The starting design is a 78-residue helical minibinder against an HTH hxlR-type domain-containing protein from Bacillota. All structures and changes in binding described here are model predictions, not laboratory observations.

Target sequence: MIEYKNKKYVCLLDLGFETIRGKWKSIIICHLYKGPKRFLELQRVTSGVSQKVLTEKLKELEEEEIVERIVYAEVPPRVEYKLSEKGRELGKAMKLIEEWSVKYYGNK

Starting binder: MSEEEKRGKELVKEIMYGKNKKEALRELYRIMAENEERFKEIKENLKDAVLSSDLSEEKKELIADLIDEEGKKFLRER

In silico complex, binder last:
Amino acid sequence: MIEYKNKKYVCLLDLGFETIRGKWKSIIICHLYKGPKRFLELQRVTSGVSQKVLTEKLKELEEEEIVERIVYAEVPPRVEYKLSEKGRELGKAMKLIEEWSVKYYGNK
Amino acid sequence: MSEEEKRGKELVKEIMYGKNKKEALRELYRIMAENEERFKEIKENLKDAVLSSDLSEEKKELIADLIDEEGKKFLRER
């Protein structure tokens, strides 16, 4: 039994999957693996996500130190999201899952 | 920093946190949107800044809608 932020997990793999649980977090990580993106760029590539849900998921990813928010001092300011080092390692795992999916489902 | 850049920063603060958001938006578009390409950049960057801010979700939606509505007016009046 693993305890993290007042929740109990069966093992570290269980905790790992919790950090990306749900539809959007893994998709966001995969897109950011390709490079930094702005909020509206992310919304465009995550078809069907609401502004509110995207905001929530980015906040959760920031709190877990998977995503970093970068503010460039311009007028108006330009804000980008990128993977942290922790997030890039998780992104490698997501790319492997994507490759697996392509292999077994990509010829529909 | 130029006087125009200082004014631009003041206008962004007014749009996000002030009372005179519409007037501030109109002036921002007027002084910084030299052409259609620049207009699109300013609008998108301002929306990204608002959506990425610590403002409440209700204020983010309100200001993002205002950015779009004032942008449409700006284009029609050119």
């Amino acid at each position: 039994m693993i305890e993290y932020k007042n929740k109990k997990y069966v093992c570290l793999l269980d905790l790992g999957f919790e950090t990306i649980r749900g539809k959007w977090k893994s998709i966001i990580i995969c897109h950011l693996y390709k490079g930094p993106k702005r909020f509206l760029e992310l919304q465009r590539v995550t078809s069907g996500v609401s502004q509110k849900v995207l905001t929530e998921k980015l906040k959760e990813l920031e709190e877990e130190e998977i995503v970093e928010r970068i503010v460039y001092a311009e007028v108006p300011p330009r804000v980008e999201y990128k993977l942290s080092e922790k997030g890039r390692e998780l992104g490698k795992a997501m790319k492997l899952i994507e490759e697996w999916s392509v292999k077994y489902y990509g010829n529909k | 920093m130029s006087e125009e850049e200082k004014r631009g920063k003041e206008l962004v603060k007014e749009i996000m946190y002030g009372k005179n958001k519409k007037e501030a938006l109109r002036e921002l578009y007027r002084i910084m949107a030299e052409n259609e390409e620049r207009f699109k950049e300013i609008k998108e960057n301002l929306k990204d800044a608002v959506l990425s801010s610590d403002l409440s979700e209700e204020k983010k939606e309100l200001i993002a809608d205002l950015i779009d509505e004032e942008g449409k007016k700006f284009l029609r009046e050119r």

The binder's third helix lies along two target patches, R38 to L40 and the loop around V75, P76 and P77. Its first two helices also reach that loop, and its fourth touches target T55.

## Design 1

Q: Binder R38 grazes target V75, and binder S53 grazes target R69. Binder D48 forms a salt bridge with target R38 and hydrogen bonds to the F39 and L40 backbone. Is R38E/D48M/S53D predicted to give the target a stronger partner?

A: No, a far weaker one, with no reliable pose. Losing the aspartate's bonds could explain it, but this design cannot separate the three substitutions.

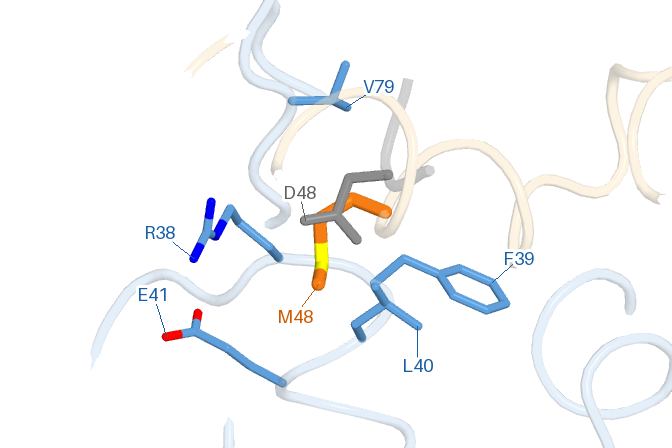
D48M laid onto the earlier pose near target R38, F39 and L40, with the old side chain gray, the new one orange and target residues blue. Each close-up shows one of several predicted models, with close polar atoms joined by dashes; the description keeps to bonds found in a majority of the models.

## Design 2

Q: Does D48W, replacing that same aspartate beside target R38, hurt predicted binding?

A: Yes, severely, and the model cannot place the binder with confidence. Tryptophan is bulky and has no carboxylate, so it probably cannot satisfy the arginine and backbone groups here.

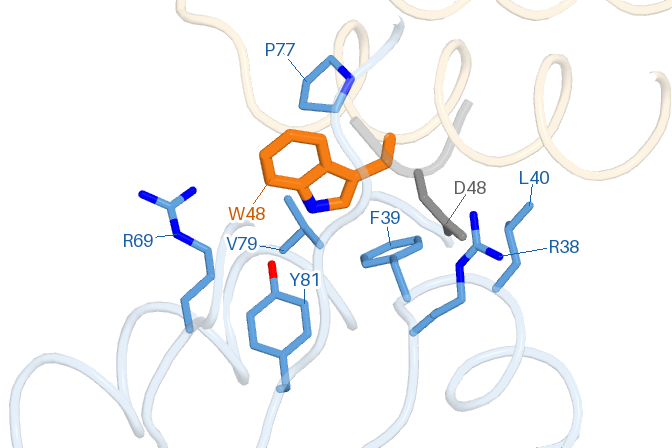
D48W beside target R38, F39 and L40.

## Design 3

Q: Binder K47 only brushes target L40. True or false: with K47R, the binder is predicted to bind less well than the running best.

A: False; it binds about as well in the model. Arginine keeps the charge and the faint contact, and the starting design stays.

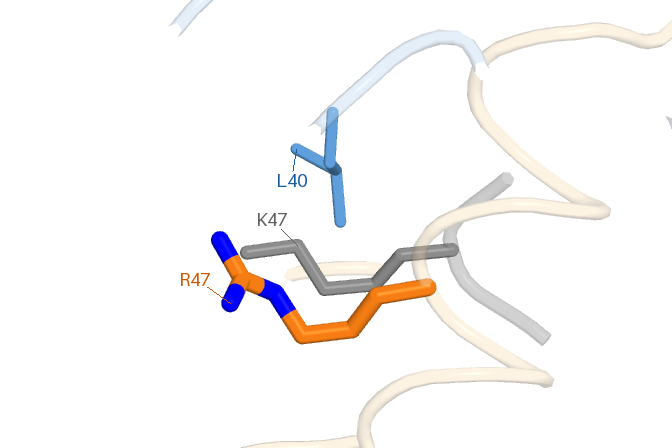
K47R near target L40.

## Design 4

Q: Binder L46 rests against target P76. What is the predicted binding consequence of L46M?

A: Improvement. Methionine touches the same proline, and its flexible chain may fit the ring more closely. L46M enters the running best.

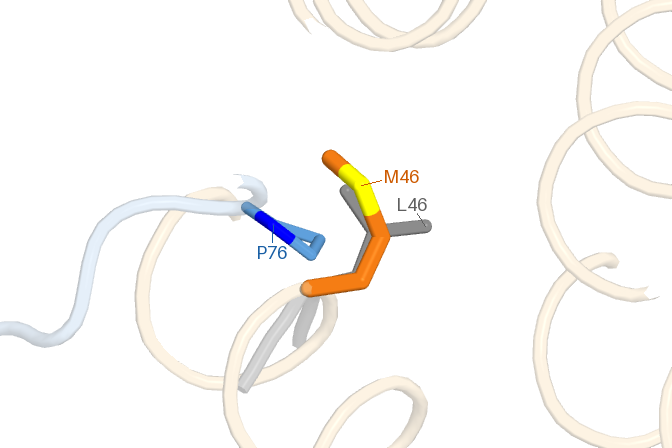
L46M beside target P76.

## Design 5

Q: Binder E41 sits near another negative charge, target E74. Is E41N expected to make a stronger partner than the running best?

A: No, an equivalent one. Asparagine removes the like-charge pairing and skims target R38, while binder N45 gains a hydrogen bond to E74. Any repulsion was perhaps mild, and E41 stays.

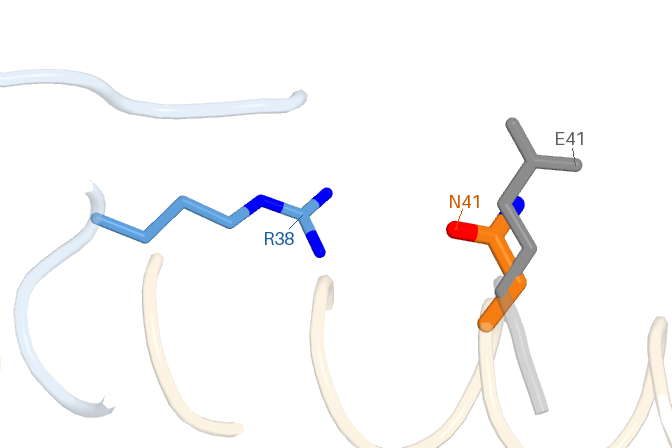
E41N near target R38.

## Design 6

Q: Binder V12, in the first helix, leans on target P76. Does V12M hurt computed binding?

A: Yes, it does. Methionine still reaches P76, and binder E44 gains contact with target L40. However, binder I42 and N45 lose a contact and a backbone hydrogen bond, respectively, with P76, and binder K47 leaves L40. The longer chain may crowd its neighbours, and V12 stays.

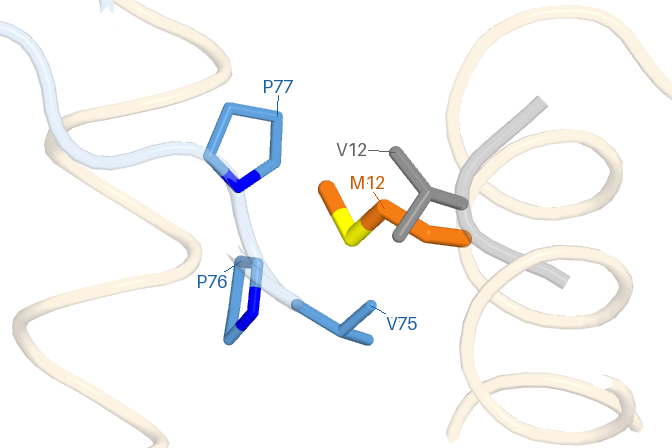
V12M beside target V75, P76 and P77.

## Design 7

Q: Binder E44 began in a salt bridge with target R44 and now makes a backbone hydrogen bond with target R38. True or false: E44R lowers predicted binding.

A: False; it is predicted to bind better, and E44R is kept. The new arginine lies against target R38 despite their like charges, while binder D48 and A49 lose packing with target L40 and P77. Arginines can stack, but these contacts do not clearly explain the gain.

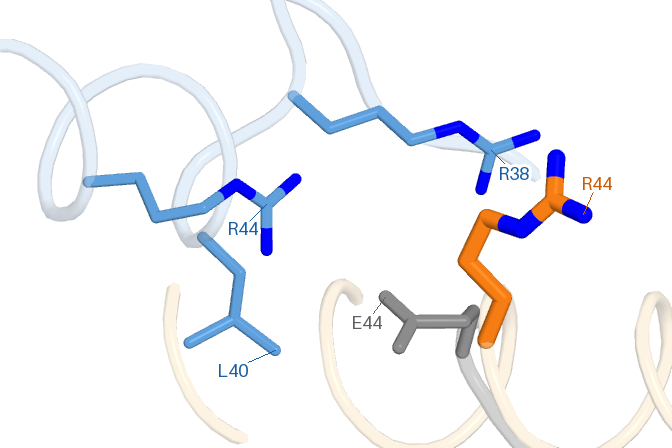
E44R with target R38, L40 and R44.

## Design 8

Q: Binder K9 touches target V75, I42 touches P76, and A49 hardly reaches P77 and V79. What verdict describes the modelled effect of K9M/I42V/A49L on binding?

A: Improvement. M9 spans V75 and P77, V42 retains P76, and L49 fills in against P77 and V79. Binder E5 also meets V75, and N45 bonds to target E74. Fuller nonpolar cover of the loop is a likely reason, though no single substitution can be credited. All three are carried forward.

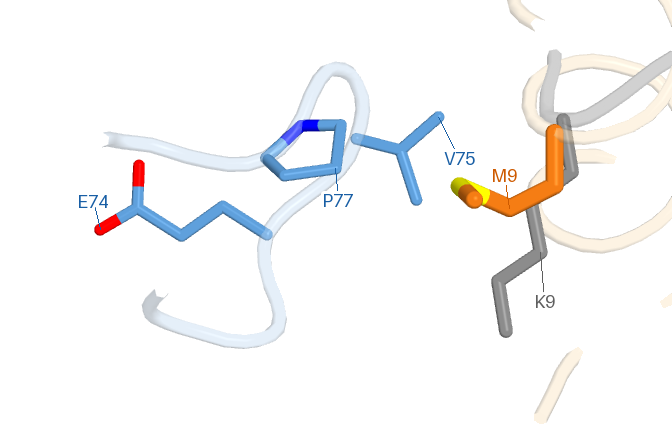
K9M beside target E74, V75 and P77.

## Design 9

Q: Binder N45 hydrogen bonds to target R38, E74 and the P76 backbone. M46 touches target P76, and E57 bonds to Q51 and touches K52. Does N45R/M46L/E57M give a stronger predicted partner?

A: No, a comparable one, so none is kept. R45 forms a salt bridge with E74 but approaches positive target R38 and R78, and binder D48 loses its salt bridge. L46 still meets P76, and M57 lies against Q51 and K52. Gains and losses may cancel.

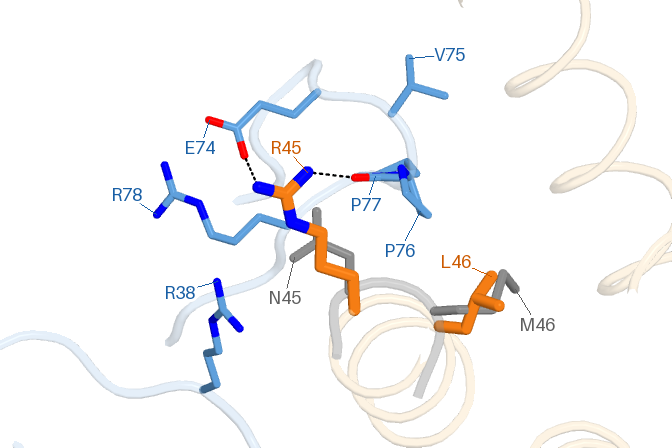
N45R and M46L near target R38, E74, P76 and R78.

## Design 10

Q: Does E57M alone, replacing the binder glutamate beside target Q51 and K52, hurt predicted binding?

A: No, it is essentially unchanged. Methionine trades the hydrogen bond for packing against both residues, apparently an even exchange. E57 stays.

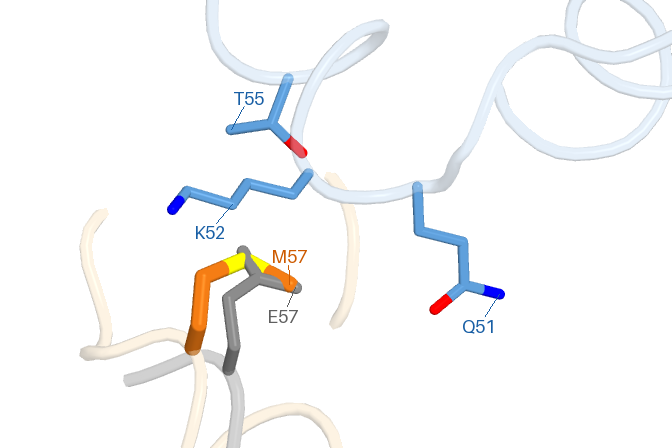
E57M near target Q51, K52 and T55.

## Design 11

Q: Binder D48 still pairs with target R38 and bonds to the L40 backbone. True or false: with D48M alone, predicted binding falls below the running best.

A: True, far below, and no dependable pose emerges. Slender methionine fails as tryptophan did, which suggests that the missing carboxylate matters more than bulk.

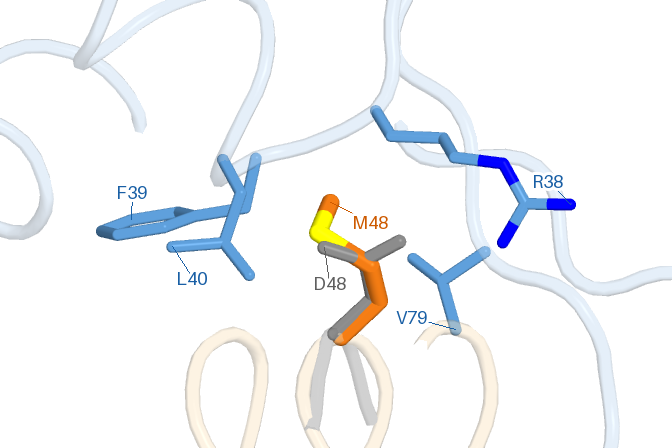
D48M laid onto the earlier pose, near target R38, F39 and L40.

## Design 12

Q: Binder K47 now rests against target L40. What effect on binding is expected from K47L?

A: None. Leucine keeps the contact, which lysine's carbon chain probably supplies well enough. K47 stays.

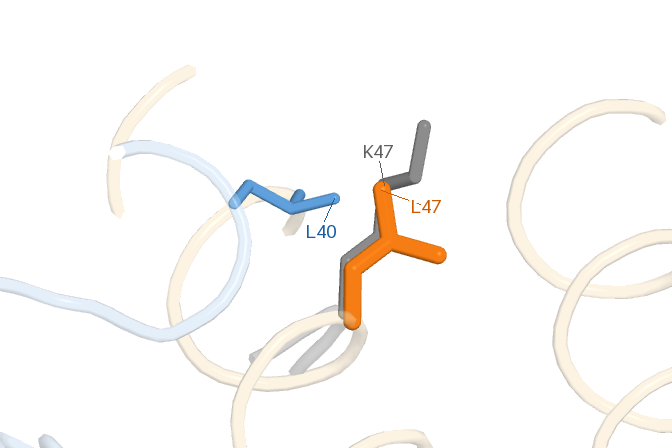
K47L beside target L40.

## Design 13

Q: Binder N45 links target R38, E74 and the P76 backbone, and touches P77 and R78. Is N45D computed to offer a stronger partner?

A: No, a weaker one, so N45 stays. Aspartate gains a salt bridge with R38 but faces negative E74 and loses the bonds to E74 and P76. Asparagine and arginine can both donate hydrogen bonds, which this site seems to need.

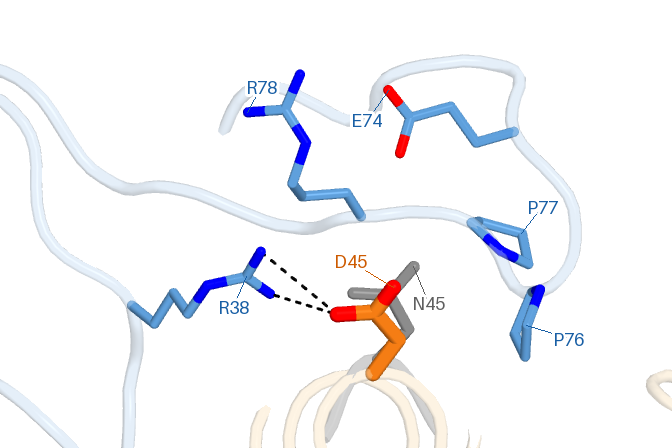
N45D among target R38, E74, P76, P77 and R78.

## Design 14

Q: Binder L51 nestles against target F39, L40 and Q51. Does L51M harm binding in the model?

A: No, it is about the same. Methionine covers the same residues, although binder E57 loses its bond to Q51. Either nonpolar chain seems to suit the patch, and L51 stays.

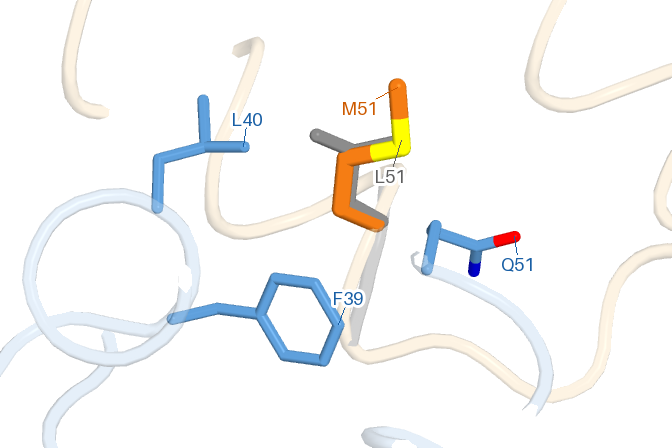
L51M against target F39, L40 and Q51.

## Design 15

Q: Binder L28, in the second helix, makes only slight contact with target P76. True or false: L28R reduces predicted binding.

A: True, greatly, and the model finds no convincing pose. So slight a contact does not explain the loss. A long, charged side chain may disrupt the binder's own packing or intrude on the nonpolar loop. L28 stays.

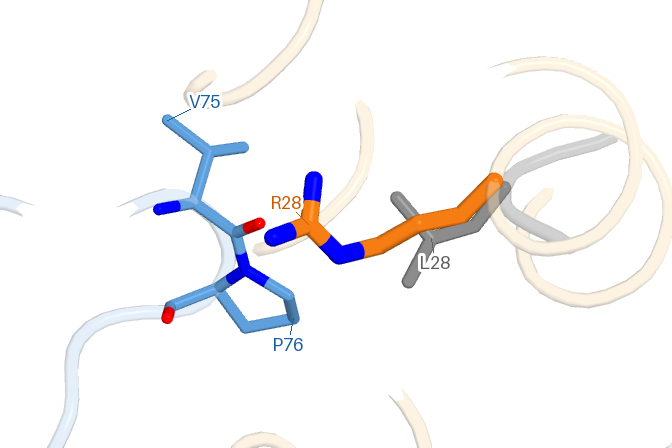
L28R laid onto the earlier pose, near target V75 and P76.

## Design 16

Q: Binder K13 has no lasting contact with the target. What is the computed binding consequence of K13M?

A: None. Methionine makes no steady contact either, which probably explains the result. K13 stays.

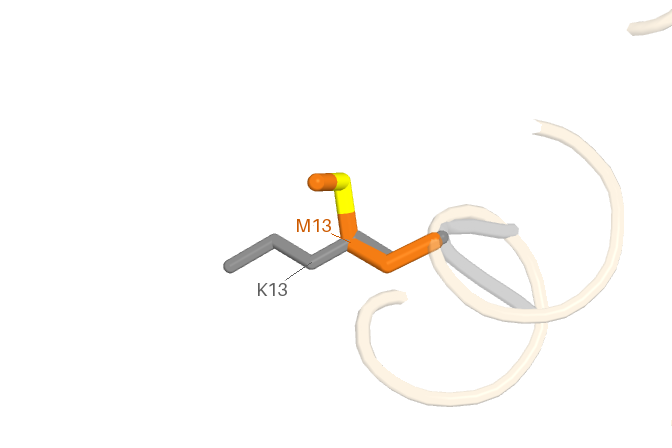
K13M, with no target residue close enough to draw.

## What the predictions favor

The best design overall is design 8, carrying K9M/I42V/E44R/L46M/A49L. It is predicted to bind far better than the start, with a confidently modelled interface.

Final binder: MSEEEKRGMELVKEIMYGKNKKEALRELYRIMAENEERFKEVKRNMKDLVLSSDLSEEKKELIADLIDEEGKKFLRER

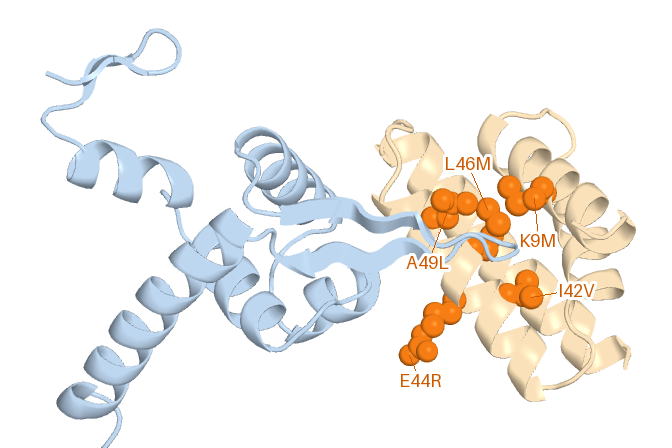
The final complex, with the target pale blue, the binder pale orange and side chains that differ from the start as orange spheres.

The predictions favor two polar anchors on the binder: aspartate at 48, facing target R38 and the L40 backbone, and a hydrogen bond donor at 45, facing target E74 and the P76 backbone. They also favor nonpolar cover of target V75 to P77 and V79, here from binder M9, V12, M32, V42, M46 and L49, with leucine or methionine at 51 against target F39 and L40. Arginine is preferred to glutamate at binder position 44, for unclear reasons.

Binder positions 13, 41, 47 and 57 tolerate the substitutions tried. The predictions argue against nonpolar replacements for D48, aspartate at 45, methionine at 12 and arginine at 28.